Interviewer: Let's start with the target, a DUF1801 domain-containing protein from Burkholderiales: MPATYAAIKRAVIDVVDDFASKDDVVDNYKPSGGKLYDAKTKLITLYINDPVLAMMPIRFNKALRKVAGSGWKNVGSLDLMKKKTIGDLIKLACSAAKVTVSAGEPT

The starting binder is a nanobody, a single antibody domain: QVQLQESGGGLVQAGGSLRLSCTASGRTFGIYAYGWFRQAPGKEREFVATVARKDDYTDYADSVKGRFTISRDNAKNTVYLQMNSLKPEDTAVYYCAALQFLRDPTRKVELYWGQGTQVTVSS

Predicted structure:
Amino acid sequence: MPATYAAIKRAVIDVVDDFASKDDVVDNYKPSGGKLYDAKTKLITLYINDPVLAMMPIRFNKALRKVAGSGWKNVGSLDLMKKKTIGDLIKLACSAAKVTVSAGEPT
Amino acid sequence: QVQLQESGGGLVQAGGSLRLSCTASGRTFGIYAYGWFRQAPGKEREFVATVARKDDYTDYADSVKGRFTISRDNAKNTVYLQMNSLKPEDTAVYYCAALQFLRDPTRKVELYWGQGTQVTVSS
Repeated sequence: MPATYAAIKRAVIDVVDDFASKDDVVDNYKPSGGKLYDAKTKLITLYINDPVLAMMPIRFNKALRKVAGSGWKNVGSLDLMKKKTIGDLIKLACSAAKVTVSAGEPT
Repeated sequence: QVQLQESGGGLVQAGGSLRLSCTASGRTFGIYAYGWFRQAPGKEREFVATVARKDDYTDYADSVKGRFTISRDNAKNTVYLQMNSLKPEDTAVYYCAALQFLRDPTRKVELYWGQGTQVTVSS
């Protein structure tokens, strides 16, 4: 079964939440309701900068492979660095999973 | 807290080689992923190389691929950057970084830096 945009988006947000500073963000992530991280959320506001992104591939690839399966193409440090928003990461993950993003699916 | 100390920098002629070391103290070496970054005067710190916690993944900046190799020796609590075929544009202060990712949602991601070691490549 091919991966879906929704599964990719959820996995990306979970990885981002794992790397986000928890002092001020424990209440910002509510997967079933409330204010959620979204595609416009800037990574720097979560204290995820280029050094953190450069060291993220192990966790990013593991999480995304679980939802994308054997068709997943690993991303590297250079693919992740310079990304600015959660939407940028979703777009990268969809590309690596060969998932087409439809109109109305934010990235 | 982990403390990182780089060593092995120095002056070398273009085409030469150096091996940088980053020794970790204070906490268990094996719980961190490691990276090397560098900063030339007047420029932002840039990514050079990274090695995963279990040494099953490495990655490099395009400008150093094929010339630099990152590795780790868990018995010596040390991360290495082997730098071959050095060029004048490799001149920079080289920094080791350690990242621990914890699966506890109440804890911050920990990112630690060493003091840096100068590498100067003369033509």

Where on the target does it sit?

Designer: On a surface built from helices and the loops between them. The target offers greasy residues there, including Phe19, Pro51, Ala54, Met55, Ile58 and Leu78. Around them lie the acids Asp17, Asp18, Asp23 and Asp24, and the bases Lys22 and Arg59. The binder's three variable loops, CDR1 to CDR3, do much of the contacting, helped by framework residues Phe37, Phe47 and Trp113. In CDR3, Leu99, Phe101 and Val109 meet Phe19, and Lys108 pairs with Asp23. In CDR2, Tyr57 and Asp59 both hydrogen-bond to the backbone of Ser77. Residues are numbered straight along each chain, not by an antibody scheme.

Interviewer: How firm is the evidence?

Designer: Structures and outcomes alike are computed: every change in binding here is a prediction, and none has been measured. Each change is made on the best design so far.

Interviewer: Round one is in CDR3, where the binder's Val109 rests against the target's Phe19. How is binding affected by V109L?

Designer: Negatively, by prediction, so the starting design stays. Leucine is only slightly larger and just as greasy, but the model can't place the variant reliably. Perhaps the extra bulk fits poorly beside Phe19.

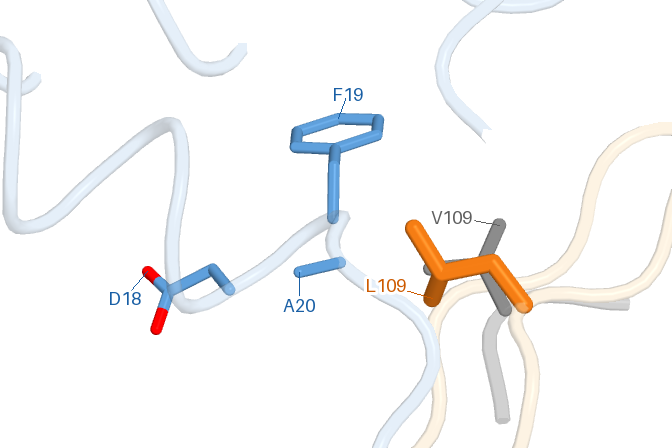
Close-up of V109L laid onto the earlier design's pose, with the old side chain gray, the new one orange and target residues Asp18, Phe19 and Ala20 blue. Here and below, any dashes link polar atoms that lie close in one sampled model; the text goes by what most predictions agree on, which may be fewer bonds.

Interviewer: Round two pairs two CDR3 changes, L99V+T106I. Leu99 lies against Phe19 and Met55, while Thr106 just grazes Lys22. Is it correct to say that this variant outperforms the best design so far?

Designer: Incorrect; predicted performance is on par, and the starting design is kept. The shorter Val99 still touches Met55 but loses Phe19, and Ile106 only grazes Lys22, as threonine did. The contacts don't show why that loss costs so little.

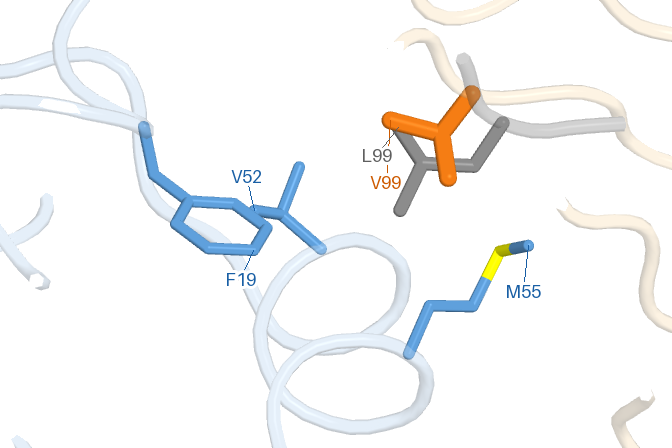
Close-up of L99V, with target residues Phe19, Val52 and Met55.

Interviewer: Round three is T50I+F101M. Thr50, in CDR2, lightly touches Ala54, Met55 and Ser77; Phe101, in CDR3, lies against Asp18, Phe19 and Arg59. Does the variant show enhanced affinity?

Designer: No, predicted affinity is much diminished, and the starting design stays. No dependable pose comes out, so there are no new contacts to compare. One possible reason is the loss of Phe101's aromatic ring, but Thr50 changes too, and the pair can't be separated here.

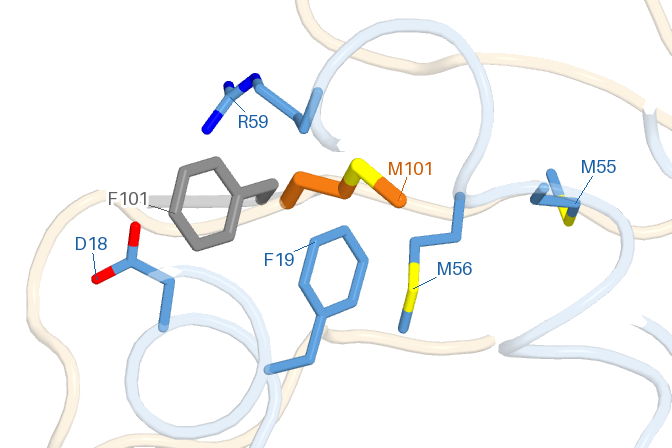
Close-up of F101M laid onto the earlier design's pose, with target residues Asp18, Phe19, Met55, Met56 and Arg59.

Interviewer: Round four is in CDR1, Y34R+G35F. Both residues lightly touch Met55. I'm worried this might wreck binding. Should I be?

Designer: Yes, binding is predicted to worsen badly, and the starting design remains. The modelled complex is no longer trustworthy. Arginine brings charge and phenylalanine brings bulk to a spot beside greasy Met55, and either could be the problem.

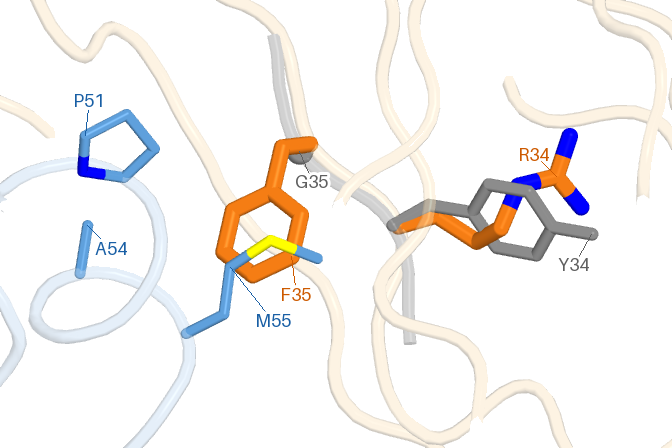
Close-up of Y34R+G35F laid onto the earlier design's pose, with target residues Pro51, Ala54 and Met55.

Interviewer: Round five is A97Q, a single change at the start of CDR3, where Ala97 makes slight contact with Met55. Compared with the best design so far, has binding improved?

Designer: No, predicted binding declines sharply, and the starting design stays. The interface can't be modelled with any certainty. Glutamine is larger and polar, which likely suits a small space beside methionine poorly.

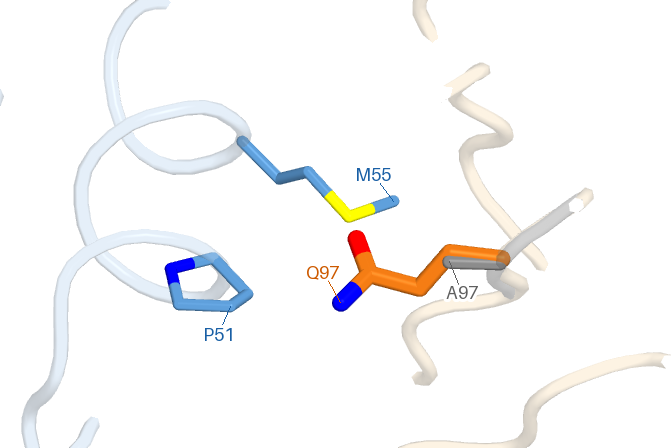
Close-up of A97Q laid onto the earlier design's pose, with target residues Pro51 and Met55.

Interviewer: Round six is T106V+L111W, again in CDR3. Thr106 grazes Lys22, and Leu111 makes light contact with Pro51, Val52 and Met55. Before I put it on the order sheet, tell me: does it hurt binding?

Designer: Yes, predicted binding suffers heavily, and the starting design is retained. The variant has no reliable placement. Tryptophan may simply be too big for leucine's place, though the pairing leaves that unproven.

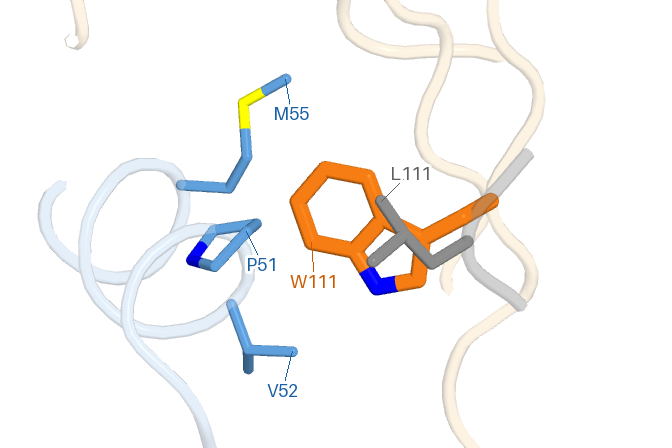
Close-up of L111W, with target residues Pro51, Val52 and Met55.

Interviewer: Round seven is E110K. Glu110 is in CDR3 and has no steady contact with the target. How is binding affected?

Designer: Positively, by prediction, and this becomes the best design so far. Lys110 forms a salt bridge with the target's Asp24. Swapping a negative charge for a positive one near an acid plausibly explains the gain, and as the only change it can take the credit.

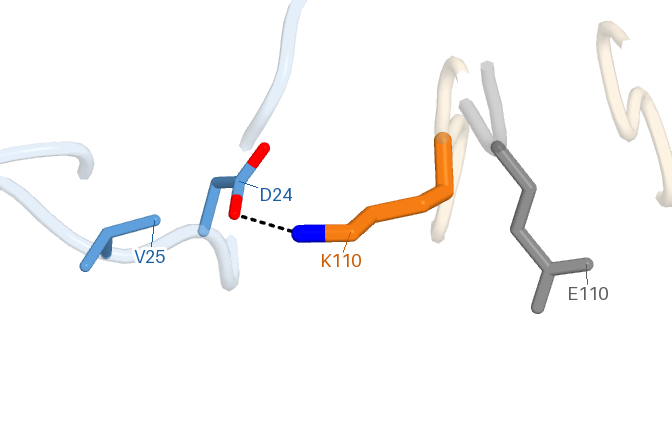
Close-up of E110K, with target residues Asp24 and Val25.

Interviewer: Round eight builds on that with D59K+R107H. Asp59, in CDR2, hydrogen-bonds to Ser77, including its backbone; Arg107, in CDR3, lies along Lys22. Is it correct to say that this variant outperforms the best design so far?

Designer: Incorrect; it is predicted to underperform by a wide margin, and the E110K design stays. The new contacts can't be read with confidence. Lysine reverses the charge at 59 and probably disrupts the bonding to Ser77, but the histidine at 107 may contribute.

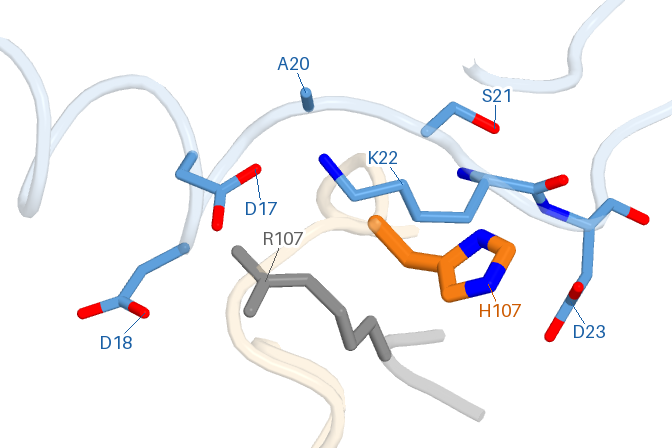
Close-up of R107H laid onto the earlier design's pose, with target residues Asp17, Asp18, Ala20, Ser21, Lys22 and Asp23.

Interviewer: Round nine is G35P+D59N. Gly35 lightly touches Met55, and Asp59 still bonds to Ser77. Does this one show enhanced affinity?

Designer: No, predicted affinity is greatly diminished, so the E110K design stays. Again the model finds no pose to rely on. Proline is far more rigid than glycine and may disturb CDR1; asparagine removes the negative charge at 59. The round can't say which matters more.

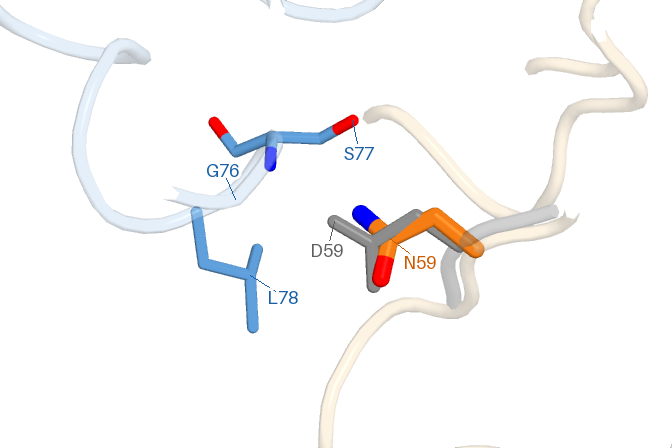
Close-up of D59N laid onto the earlier design's pose, with target residues Gly76, Ser77 and Leu78.

Interviewer: Round ten is R103Y+L111Y, both in CDR3. In the E110K design, Arg103 forms a salt bridge with Asp18, and Leu111 still lightly touches Pro51, Val52 and Met55. I'm worried this might wreck binding. Should I be?

Designer: Yes, a steep loss is predicted, and the E110K design is kept. The variant's pose is too uncertain to interpret. Tyrosine can't replace arginine's positive charge opposite Asp18, a likely part of the cost, but the second tyrosine clouds the reading.

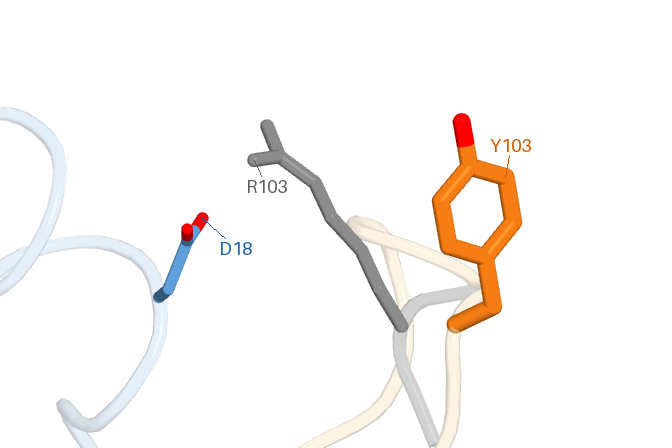
Close-up of R103Y laid onto the earlier design's pose, with target residue Asp18.

Interviewer: Round eleven is F101Q+L111S. Phe101 now lies against Phe19 and Arg59, and Leu111 is where it was. Compared with the best design so far, has binding improved?

Designer: No, predicted binding drops a long way, and the E110K design holds its place. No solid pose emerges. Both changes replace a greasy side chain with a polar one next to greasy target residues, which probably weakens the fit, though their shares can't be split.

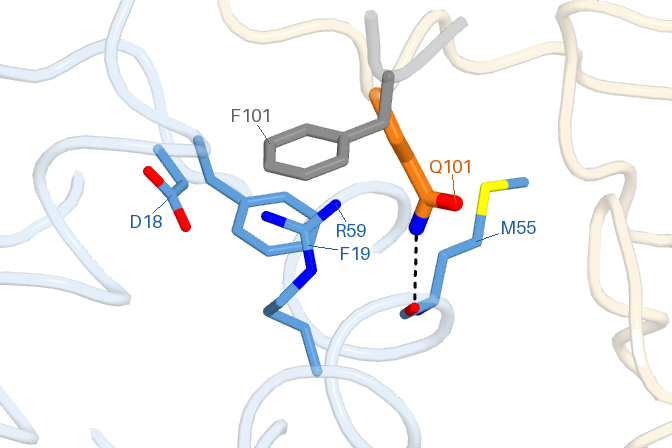
Close-up of F101Q, with target residues Asp18, Phe19, Met55 and Arg59.

Interviewer: Round twelve is L99I alone. Leu99 rests on Met55 in this design. Before it goes on the order sheet: does it hurt binding?

Designer: Yes, predicted binding suffers badly, and the E110K design stays. The model doesn't settle on a binding pose. Isoleucine is as greasy as leucine and similar in size, and valine at this position came out neutral in round two, so the contacts don't explain the drop.

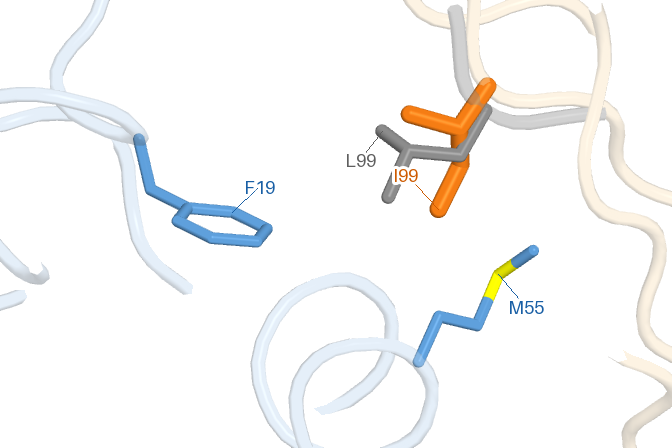
Close-up of L99I laid onto the earlier design's pose, with target residues Phe19 and Met55.

Interviewer: Round thirteen moves to CDR2 with A52S+D55E. Ala52 sits against Ile58, and Asp55 has no steady contact. How is binding affected?

Designer: Positively, by prediction, and this design takes the lead. The changed residues don't show why: Ser52 touches Ile58 more lightly than alanine did, and Glu55 still has no steady contact. Nearby, Tyr57 gains hydrogen bonds to Ser77, including its backbone, while Phe37 loses Ala54 and Asp62 loses Leu78. Those new bonds may account for the gain, but neither change can be credited alone.

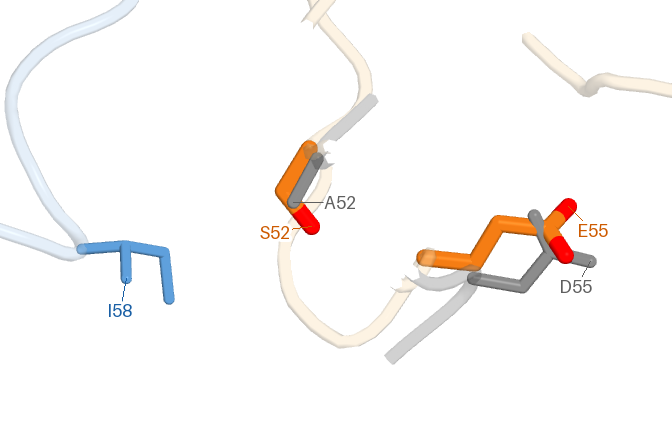
Close-up of A52S+D55E, with target residue Ile58.

Interviewer: Round fourteen is T50L, made on that new best. Thr50 still lightly touches Ala54, Met55 and Ser77. Is it correct to say that this variant outperforms it?

Designer: Incorrect; it is predicted to fall far short, and the A52S+D55E design stays. Its binding pose is unclear. Leucine is bulkier than threonine and lacks its hydroxyl, so crowding or lost polarity could be responsible.

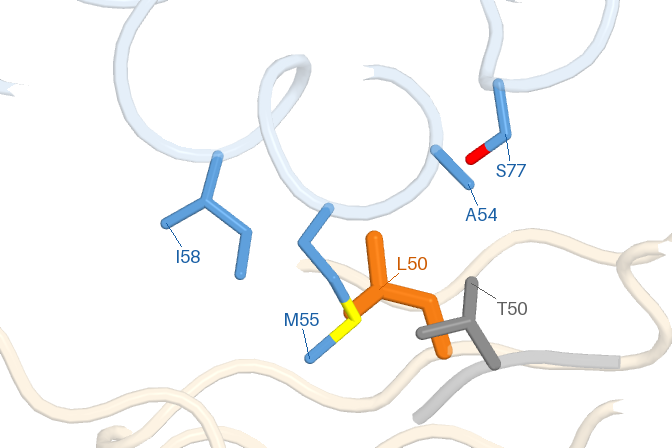
Close-up of T50L, with target residues Ala54, Met55, Ile58 and Ser77.

Interviewer: Round fifteen is Y57M. Tyr57 rests on Pro57 and Ile58 and bonds to Ser77. Does the variant show enhanced affinity?

Designer: No, predicted affinity is severely diminished, and the best design so far is unchanged. This time the contacts are readable. Met57 keeps Ile58 but loses Pro57 and both hydrogen bonds to Ser77, and Phe47 loses Leu78. Methionine is greasy but has no hydroxyl to form those bonds, which likely explains much of the fall.

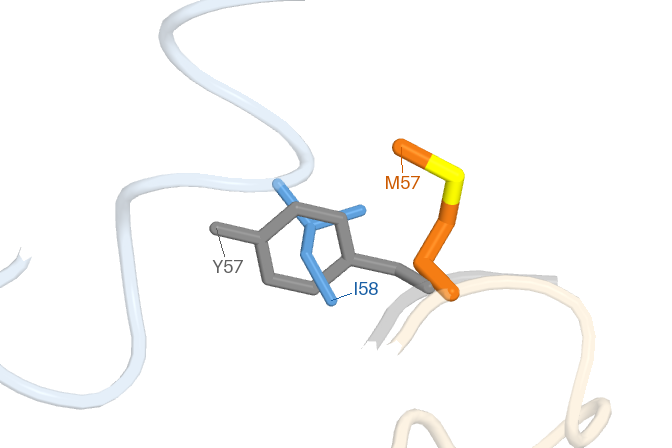
Close-up of Y57M, with the old binder laid onto the new pose and target residue Ile58.

Interviewer: Round sixteen returns to Thr50 with T50Y, which keeps a hydroxyl but adds a large ring. I'm worried it might wreck binding. Should I be?

Designer: Yes, a large loss is predicted, and the best design so far stays put. The complex can't be modelled dependably. Since tyrosine has a hydroxyl and leucine doesn't, yet both fail here, excess size is the simpler explanation.

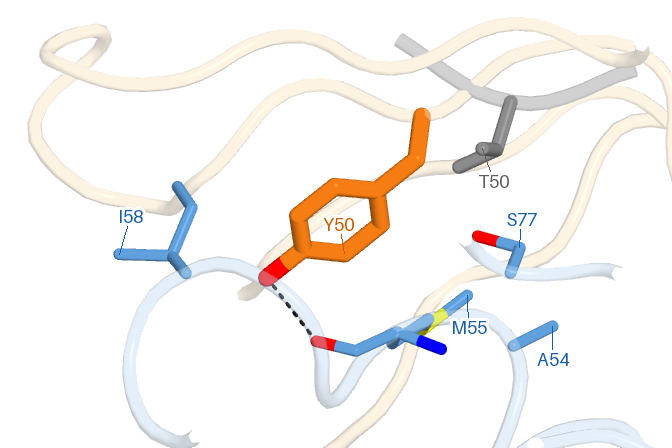
Close-up of T50Y, with target residues Ala54, Met55, Ile58 and Ser77.

Interviewer: Round seventeen is D59E+T106R. Asp59 touches Ser77 and bonds to its backbone; Thr106 has no steady contact in this design. Compared with the best design so far, has binding improved?

Designer: Yes, predicted binding improves greatly, and this design is carried forward. Glu59 gives up the hydrogen bond but reaches both Ser77 and Leu78, perhaps because its side chain is longer. Arg106 only grazes Lys22. In CDR1, Tyr32 gains a hydrogen bond to the backbone of Arg59, and Ala33 now rests on Met55. The two changes came together, so the credit stays shared.

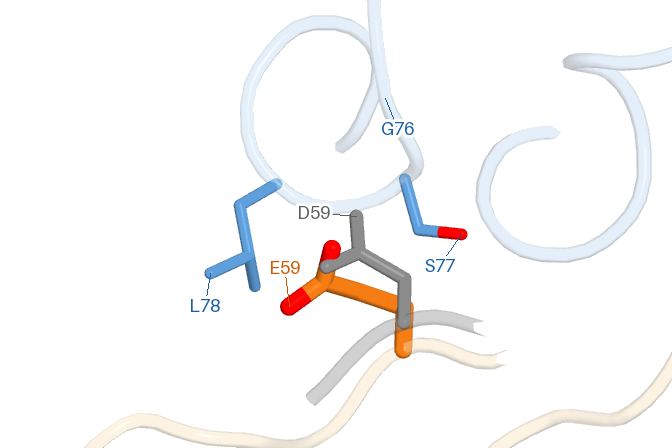
Close-up of D59E, with target residues Gly76, Ser77 and Leu78.

Interviewer: Which design ends up as the overall best?

Designer: That last one, predicted to be far better than the start. It carries A52S, D55E, D59E, T106R and E110K: QVQLQESGGGLVQAGGSLRLSCTASGRTFGIYAYGWFRQAPGKEREFVATVSRKEDYTEYADSVKGRFTISRDNAKNTVYLQMNSLKPEDTAVYYCAALQFLRDPRRKVKLYWGQGTQVTVSS

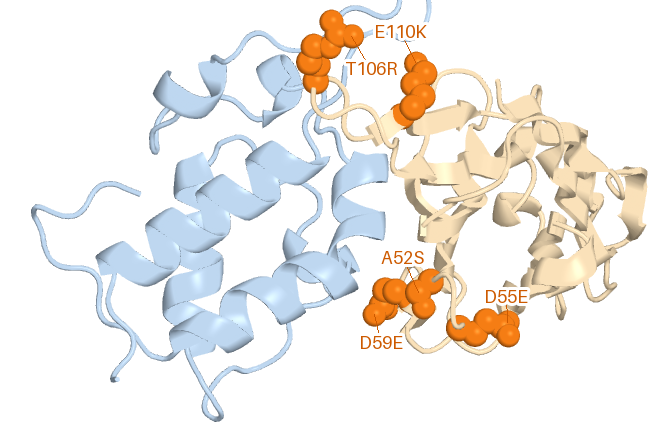
The whole final complex, with the target pale blue, the binder pale orange and the side chains that differ from the start shown as orange spheres.

Interviewer: So what does this target want from a binder?

Designer: The predictions favor an aromatic residue with a hydroxyl at 57, where tyrosine covers Pro57 and Ile58 and bonds to Ser77. Methionine there is a poor trade. They favor small residues at 50 and 97, beside Met55: leucine and tyrosine both fail at 50, and glutamine fails at 97.

In CDR3, they favor keeping Leu99 and Val109 against the greasy patch around Phe19 and Met55. Even close relatives can fail: isoleucine at 99 and leucine at 109 both lose ground, although valine at 99 was neutral alongside T106I. Phe101 and Leu111 also look worth keeping, but every replacement there was tested with a partner.

Interviewer: And charge?

Designer: Positive charge suits the side facing the target's acids. Lys110 is the clearest case, since it was tested alone. Lys108 bridges Asp17 and Asp18 in the final model but was never varied, and Arg103's role is less certain. At 59, the predictions favor an acid: glutamate appears in the best pair, while lysine and asparagine appear in failed ones. Position 106 remains unresolved, because its changes always came with others.

What to avoid is bulk beside Met55, polar replacements in the greasy center, and negative charge near Asp24. Changes at Gly35 also look risky, though neither was tested alone.